The target is the ribonuclease P protein component from Spirochaetia, possibly one domain of it.

Target sequence: MKRATLKGRTAFADLFSRGRRFHSRNTAIMVLSTADERTLIAFCVSRRTGKAVVRNRIRRKCRVSLEPLMDRLPPGWRIAILPGRSWTTMPAETGTREVIRLLDRAGIQLLDGPEKQPDPSSNSTN

Parent nanobody sequence: QVQLVESGGGLVQAEGSLRLSCLVSGDIFSTATLGWYRQAPGKQREFVARINSFGITAYADSVRGRFTISKDNSKKTLYLQMGSLQPEDTAVYYCRLIYRRYYWGQGTQVTVSS

Structure prediction before any mutation:
């Protein structure tokens, strides 16, 4: 099981201070390549977006919409998804397509399915 | 079919240098994420360095400042320049390519004597 969330303020601070940012019409992402092979993802909604109820609704919609991608994330990343207010009204599929495109622009190539990395000591050459 | 062939390993004295190469067959080299991993006898494989299609790199803390990962898209070759080598760097070094799935090379032995 590869899905995980960012832990603590330190991991978020590093991503925000050293990460690369990519934008689309309704969504942004921040990414940081790390030596830790486990990819972590967080869903961050700006305080300017609205009251806590609205922000939590956007965050939940984004998380649910992106759930099918979690097992396909390649190793070695910290990722923050930054959904904008338009997520309240737009189709979830539109947001998902934006995130996939942003990941591709960031050089984060999705795997075909859940990650199963062969052990090099038992390496199959095929 | 994608194949990865490492070369450049060997025996070197401490504080010495080596340059590893990984030749990749296939059209996916320039778009893939590439990396080096190593496994010492009796230990688990560990991450050494990674470079993505845009040239963004990451290094294990143990090699940062001593090793440099690079690639040449025209030659479809991934490199690892290893400097200031220490006996603790002794391992089999593996090339890895990620594009939709994982591809691994056969490994090349690096032995650092003091």
């Amino acid at each position: 099981m590869k899905r995980a969330t960012l832990k603590g303020r330190t991991a978020f601070a590093d991503l925000f201070s050293r990460g690369r940012r990519f934008h689309s019409r309704n969504t942004a992402i921040m990414v940081l390549s790390t030596a830790d092979e486990r990819t972590l993802i967080a869903f961050c909604v700006s305080r300017r977006t609205g009251k806590a109820v609205v922000r939590n609704r956007i965050r939940r919609k984004c998380r649910v919409s992106l759930e099918p991608l979690m097992d396909r994330l390649p190793p070695g990343w910290r990722i923050a998804i930054l959904p904008g207010r338009s997520w309240t009204t737009m189709p979830a599929e539109t947001g998902t397509r934006e995130v996939i495109r942003l990941l591709d622009r960031a050089g984060i190539q999705l795997l075909d399915g859940p990650e199963k990395q062969p052990d090099p000591s038992s390496n199959s050459t095929n | 079919q994608v194949q990865l062939v490492e070369s450049g390993g060997g025996l070197v004295q401490a504080e010495g240098s080596l340059r590893l190469s990984c030749l990749v067959s296939g059209d996916i080299f320039s778009t893939a994420t590439l990396g080096w991993y190593r496994q010492a006898p009796g230990k688990q494989r560990e991450f050494v360095a990674r470079i993505n299609s845009f040239g963004i790199t990451a290094y294990a803390d143990s090699v940062r400042g001593r090793f440099t990962i690079s690639k040449d898209n025209s030659k479809k070759t991934l490199y690892l320049q290893m400097g200031s080598l220490q006996p603790e760097d002794t391992a089999v070094y593996y090339c890895r390519l990620i594009y939709r799935r994982y591809y691994w090379g056969q490994g090349t032995q690096v032995t650092v004597s003091s």

The structures and the effects on binding described here are all computed; none has been measured.

Does R50H compromise binding relative to the parent sequence, the best design so far? Prediction: Yes, it compromises it. Residue 50 sits in CDR2 of the binder. As arginine, it forms a salt bridge with the target's Glu37 and hydrogen bonds to the Ser33 side chain and to the backbone of Thr34 and Gly76. His50 keeps only a hydrogen bond and packing against Glu37. Elsewhere, the binder's Asn52 picks up a hydrogen bond to Ser33, but Tyr37 no longer rests on Glu37. A likely reason for the loss is that histidine is shorter than arginine and usually uncharged, so it replaces few of those contacts. The parent sequence stays as it was.

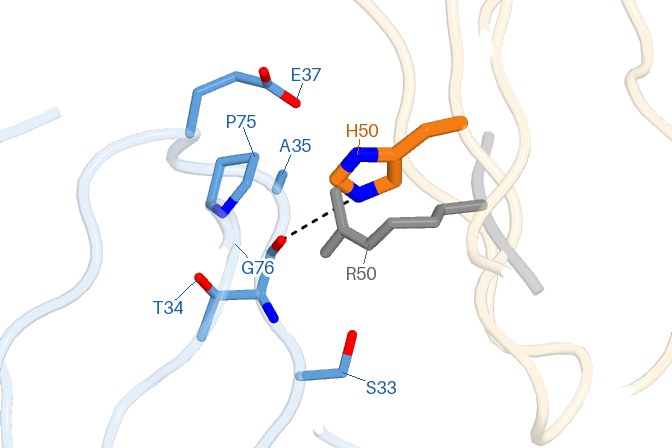
R50H in close-up, with the old side chain in gray, the new one in orange and the target's Ser33, Thr34, Ala35, Glu37, Pro75 and Gly76 in blue. The close-ups each come from a single predicted structure, whose polar contacts are dashed; a bond that most other predictions lack is treated as absent in the text.

True or false: A58N strengthens binding to the target. Prediction: True, binding improves. Position 58 lies late in CDR2, facing the target's Ser33, Thr34 and Ala35. Alanine makes only light contact there. Asn58 settles against all three residues and hydrogen-bonds to both the side chain and the backbone of Ser33. The gain probably comes from putting a polar amide where there was only a small methyl group. A58N is carried forward, so the parent sequence now has Asn58.

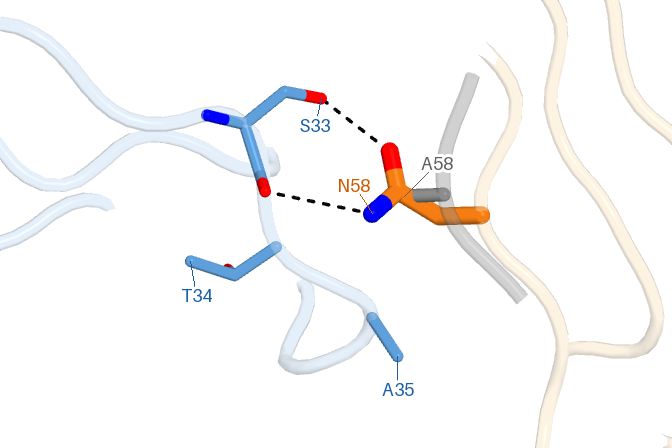
A58N in close-up, beside the target's Ser33, Thr34 and Ala35.

Would N58P be considered an affinity-maturing change? Prediction: No, it erodes affinity. Pro58 still lies against the target's Thr34 and Ala35, but both hydrogen bonds to Ser33 disappear, along with the packing there. The binder's Arg50 gains a hydrogen bond to the backbone of Gly76, which does not appear to compensate. Proline's side chain has no polar group, so it plausibly cannot replace what asparagine offers Ser33. The parent sequence keeps Asn58.

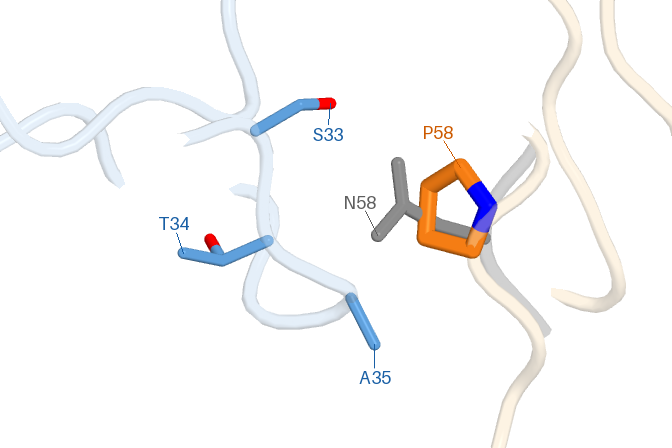
N58P in close-up, beside the target's Ser33, Thr34 and Ala35.

Could R50S give the binder a tighter hold on the target? Prediction: No, a much looser hold. In the current parent sequence, Arg50 bridges to the target's Glu37 and hydrogen-bonds to the backbone of Thr34. Ser50 only grazes Glu37, and the whole binder shifts in its modelled position. Some contacts appear, such as Asn52 bonding to Ser33 and Phe54 reaching Ser33 and Trp77. Others go, including those of the binder's Tyr37 with Glu37 and Phe47 with Ala35. Serine is small and neutral, so the missing positive charge beside Glu37 is a reasonable explanation. The parent sequence is unchanged.

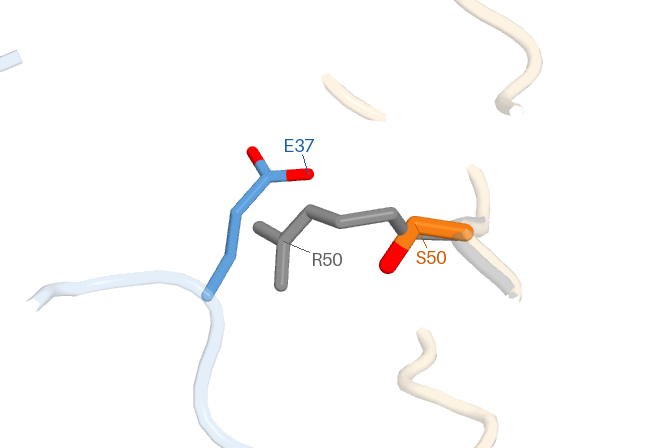
R50S in close-up, with the old binder laid onto the new pose and the target's Glu37 shown.

Does R50I + F54M + R100Y + Y102W weaken or strengthen binding to the target? Prediction: Weakens, and by a wide margin. Two of these substitutions are in CDR2 and two in CDR3. Before them, Arg50 holds the target's Glu37, Phe54 covers Arg20, Ala106 and Gly107, Arg100 forms a salt bridge with Asp112, and Tyr102 rests on Pro75, Leu111, Gln117 and Pro118. For the quadruple mutant, the model cannot place the binder reliably, so there are no new contacts worth reading. The set removes two positive charges that face acidic target residues, which may contribute, but the four effects cannot be separated. The parent sequence stays.

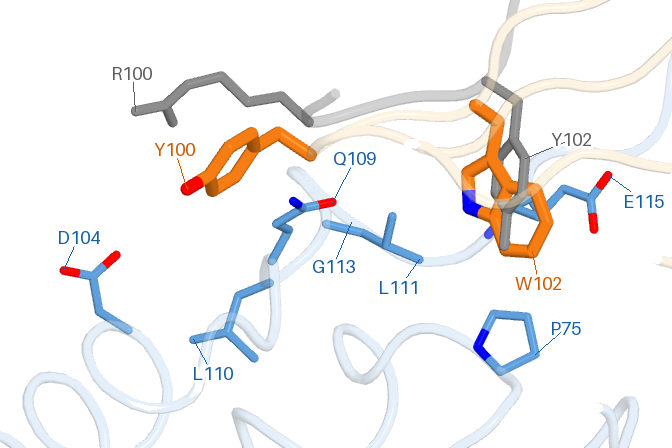
Y102W and R100Y in close-up, near the target's Pro75, Asp104, Gln109, Leu110, Leu111, Gly113 and Glu115.

How would you describe the impact of R50V + Y59R + R96K + Y99N on binding? Prediction: Strongly negative, most likely. Val50 now touches the target's Ala35 instead of bridging to Glu37. Lys96, in CDR3, pairs with Glu115, whereas Arg96 paired with Glu37. Asn99 hydrogen-bonds to Gln109, where Tyr99 had packed, and Arg59 finds no lasting partner. The binder also moves, and Asn52 gains hydrogen bonds to Ser33 and to the backbone of Thr34. Even so, Glu37 is left without either of its arginine partners, a plausible cost in charge pairing. No single substitution can be blamed, and the parent sequence is kept.

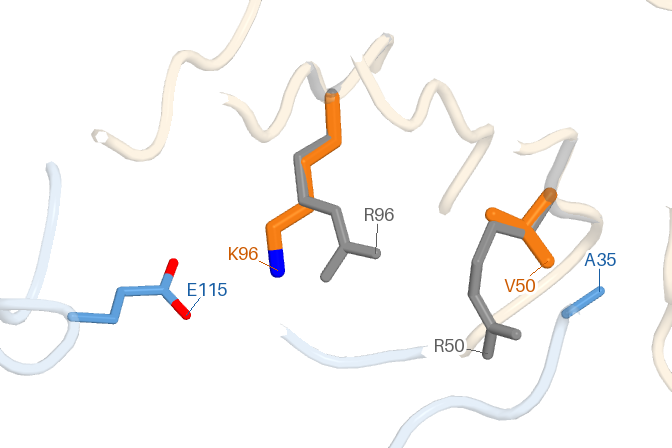
R50V and R96K in close-up, with the old binder laid onto the new pose and the target's Ala35 and Glu115 shown.

Does Y102E compromise binding relative to the parent sequence? Prediction: Yes, it compromises it. Tyr102, near the end of CDR3, lies against the target's Pro75, Leu111, Gln117 and Pro118. Glu102 keeps no steady contact with the target, and the neighbouring Trp104 of the binder loses its packing on Pro118. The likely problem is swapping a broad aromatic ring for a charged chain beside largely nonpolar residues. The parent sequence retains Tyr102.

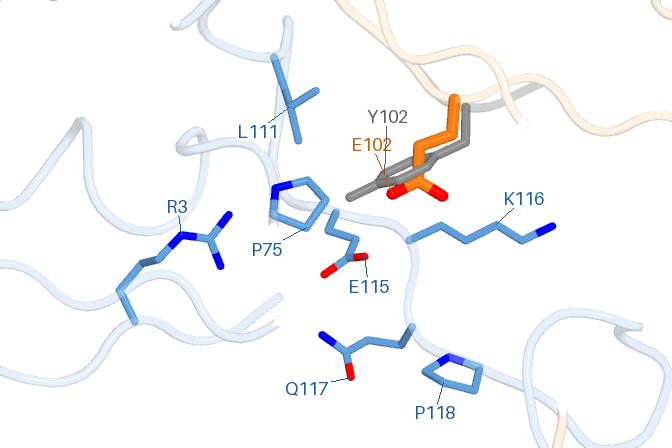
Y102E in close-up, near the target's Arg3, Pro75, Leu111, Glu115, Lys116, Gln117 and Pro118.

True or false: N52D + S53P + I56V + Y102L strengthens binding to the target. Prediction: True, binding improves. Three of the substitutions fall in CDR2 and one in CDR3. Asn52 had only brushed the target's Trp77, while Asp52 hydrogen-bonds to Ser33 and packs against both Ser33 and Trp77. Pro53 gains contact with Gly107, and Val56 touches Arg20 and Ser33 as lightly as isoleucine did. Leu102 keeps only Leu111 from tyrosine's wider set of neighbours. The new contacts of Asp52 may account for part of the gain, but the four changes arrived together and the credit cannot be divided. All four join the parent sequence.

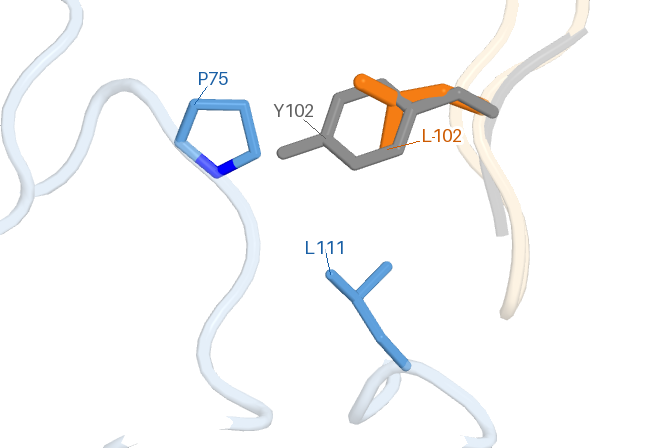
Y102L in close-up, with the old binder laid onto the new pose and the target's Pro75 and Leu111 shown.

Would N58F + Y99Q + R100W + R101F be considered an affinity-maturing change? Prediction: No, it erodes affinity badly. Phe58 still covers the target's Ser33, Thr34 and Ala35 but forms no hydrogen bond to Ser33. Trp100 keeps the backbone pairing and packing with Asp112 but loses the salt bridge. Phe101 gains a broad surface over Asp112, Gly113, Pro114 and Lys116, while Gln99 only skims Gln109. The binder shifts, and both Arg50's salt bridge to Glu37 and Asp52's hydrogen bond to Ser33 are lost. It seems that added aromatic surface does not repay the lost polar and charged contacts, though the share of each substitution is unknown. The parent sequence remains.

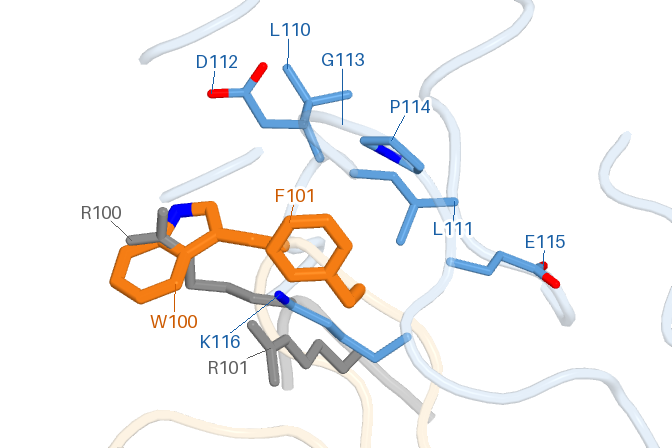
R101F and R100W in close-up, near the target's Leu110, Leu111, Asp112, Gly113, Pro114, Glu115 and Lys116.

Could D52L + F54I + N58L + R96P give the binder a tighter hold on the target? Prediction: No, a much looser hold. Leu52 still packs on the target's Ser33 and Trp77, but without the hydrogen bond. Ile54 keeps Arg20 and gives up Phe22 and Ala106. Leu58 touches only Thr34, and Pro96 leaves Glu37 alone. The pose moves, and Arg50 gains hydrogen bonds to Ser33 and to the backbone of Gly76. The common thread is probably the replacement of polar or charged side chains with nonpolar ones, which cannot make the same bonds. Which substitution costs most is unclear. The parent sequence holds.

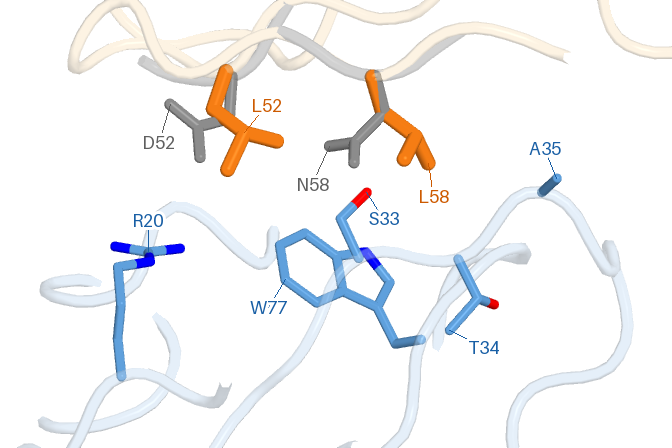
N58L and D52L in close-up, with the old binder laid onto the new pose and the target's Arg20, Ser33, Thr34, Ala35 and Trp77 shown.

Does R50E + P53L + V56G + Y99F weaken or strengthen binding to the target? Prediction: Weakens, and severely. Before the change, Arg50 bridges to the target's Glu37, Pro53 rests on Gly107, Val56 lightly touches Arg20 and Ser33, and Tyr99 packs on Gln109. Afterwards the model gives no dependable placement, so the new contacts cannot be compared. R50E would set a negative charge where a positive one had faced Glu37, and like charges repel. That is a plausible contributor, not an isolated cause. The parent sequence is unaltered.

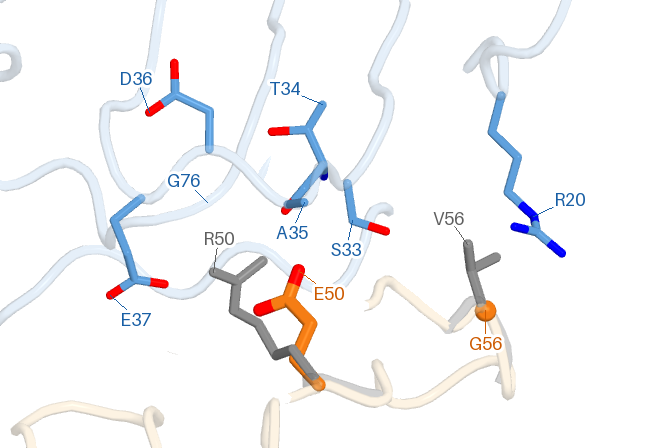
R50E and V56G in close-up, with the mutant laid onto the earlier pose near the target's Arg20, Ser33, Thr34, Ala35, Asp36, Glu37 and Gly76.

How would you describe the impact of Y59F + R96I + Y99R + R101H on binding? Prediction: Negative, most likely. Phe59 brushes the target's Ala35 just as tyrosine did, and Arg99 still packs on Gln109. His101 even gains a hydrogen bond and packing with Asp112. Ile96, however, has no steady partner, and Arg50 also loses its salt bridge to Glu37. The missing charge pairs at Glu37 are the likeliest cost, although the substitutions were not tested separately. The parent sequence does not change.

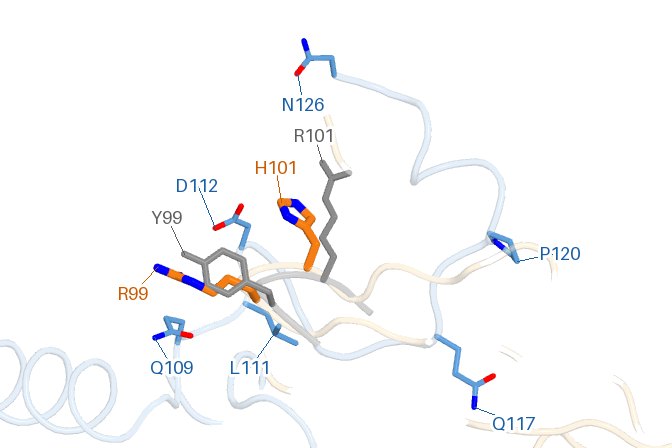
R101H and Y99R in close-up, near the target's Gln109, Leu111, Asp112, Gln117, Pro120 and Asn126.

Does Y99N compromise binding relative to the parent sequence? Prediction: No, it matches it. Tyr99, in CDR3, packs on the target's Gln109. Asn99 makes only light contact with Gln109 and Leu111, and no other contact changes noticeably. The tyrosine ring therefore seems to contribute little here. With no gain to carry forward, the parent sequence keeps Tyr99.

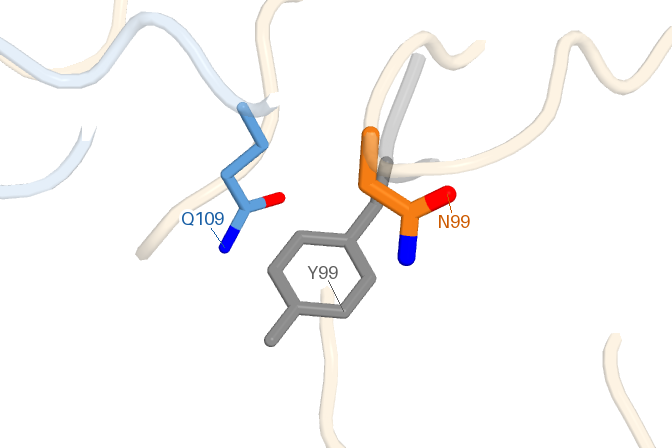
Y99N in close-up, beside the target's Gln109.

True or false: R50Y strengthens binding to the target. Prediction: False; binding gets much weaker. This is a single substitution, yet the model can no longer place the binder with confidence. What is at stake is Arg50's salt bridge to the target's Glu37 and its hydrogen bond to the backbone of Thr34. Tyrosine is large and can hydrogen-bond, but it is normally neutral, so it cannot restore the charge pair. The parent sequence keeps Arg50.

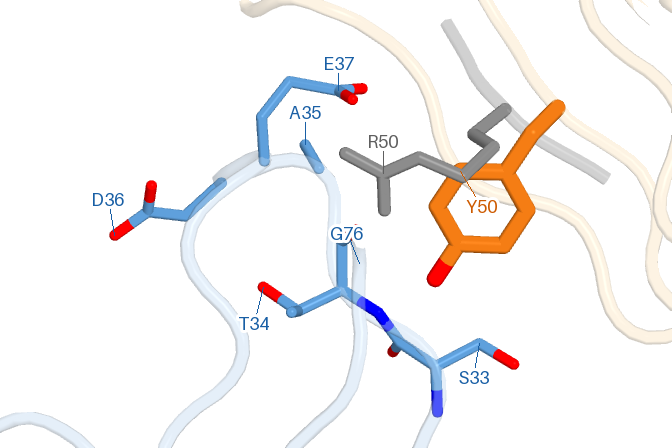
R50Y in close-up, near the target's Ser33, Thr34, Ala35, Asp36, Glu37 and Gly76.

Would T31L + D52M + N58Y + R96F be considered an affinity-maturing change? Prediction: No, it erodes affinity strongly. There are real gains: the backbone of Leu31, in CDR1, hydrogen-bonds to the target's Gln109, Tyr58 bonds to Arg20 and covers Ser33 and Trp77, and Met52 packs on Trp77 and Gly107. But the binder shifts, Asp52 and Asn58 no longer supply their bonds to Ser33, and Phe96 has no steady partner. Arg50 loses both Glu37 and the Thr34 backbone, while the binder's Arg45 forms a new salt bridge with Glu37. The new contacts apparently do not offset the lost polar network, and the blame stays shared. The parent sequence stands.

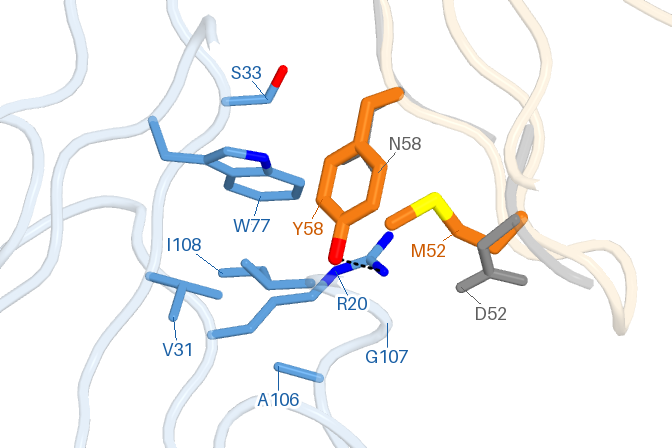
N58Y and D52M in close-up, with the old binder laid onto the new pose and the target's Arg20, Val31, Ser33, Trp77, Ala106, Gly107 and Ile108 shown.

Could I98T give the binder a tighter hold on the target? Prediction: Yes, a tighter hold. Ile98, in CDR3, packs on the target's Pro75. Thr98 touches Pro74, Pro75, Gln109 and Leu111, all lightly, while the binder's Leu102 moves its packing from Leu111 to Pro75. These contacts do not clearly explain the improvement. I98T enters the parent sequence.

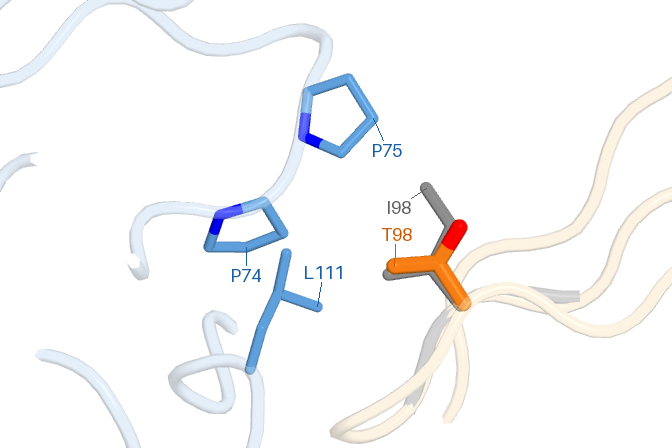
I98T in close-up, with the old binder laid onto the new pose and the target's Pro74, Pro75 and Leu111 shown.

The best design overall is this last one, which carries N52D, S53P, I56V, A58N, I98T and Y102L. It is predicted to bind far better than the starting nanobody.

Final nanobody sequence: QVQLVESGGGLVQAEGSLRLSCLVSGDIFSTATLGWYRQAPGKQREFVARIDPFGVTNYADSVRGRFTISKDNSKKTLYLQMGSLQPEDTAVYYCRLTYRRLYWGQGTQVTVSS

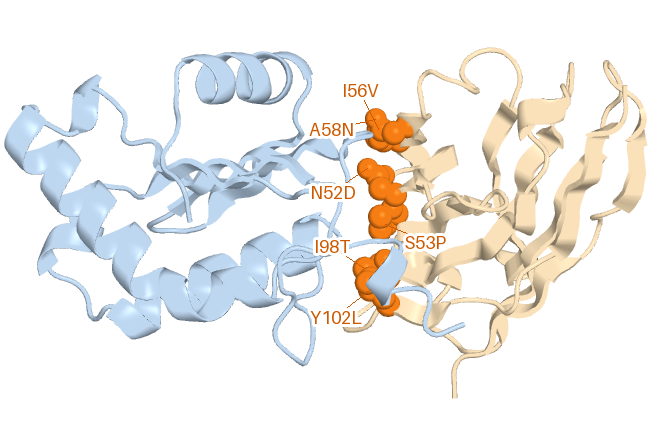
The whole final complex, with the target in pale blue, the binder in pale orange and the side chains that differ from the start as orange spheres.

What does this target want from a binder? Above all, the predictions favor a positive charge facing Glu37. Arginine at position 50 is the clearest case: histidine, serine and tyrosine each lose on their own, and isoleucine, valine and glutamate appear only in losing combinations. Arg96 also pairs with Glu37, and every set that replaces it fares worse, but it was never tested alone. The same caution applies to Arg100, which faces Asp112.

Ser33 favors polar partners. Asn58 is well supported, since it beats both alanine and proline in direct comparisons, and the bulkier phenylalanine, leucine and tyrosine occur only in losing sets. Asp52 also bonds to Ser33, but it arrived with other changes, so its own value is inferred. Phe54 covers Arg20, Phe22 and Ala106, and the sets that replace it with methionine or isoleucine lose, again without isolating it.

Near Pro75 and Leu111, position 102 suits an uncharged side chain that can pack. Tyrosine and leucine both appear in favored designs, glutamate alone is unfavorable, and tryptophan was tried only in a losing set. Threonine is favored over isoleucine at position 98, for reasons the contacts leave open. Position 99 looks tolerant, as asparagine does about as well as tyrosine.

The main things to avoid are removing the arginine that faces Glu37, placing a negative charge at position 50 or 102, and trading the polar contacts at Ser33 for nonpolar bulk. New contacts elsewhere did not make up for those losses in these predictions.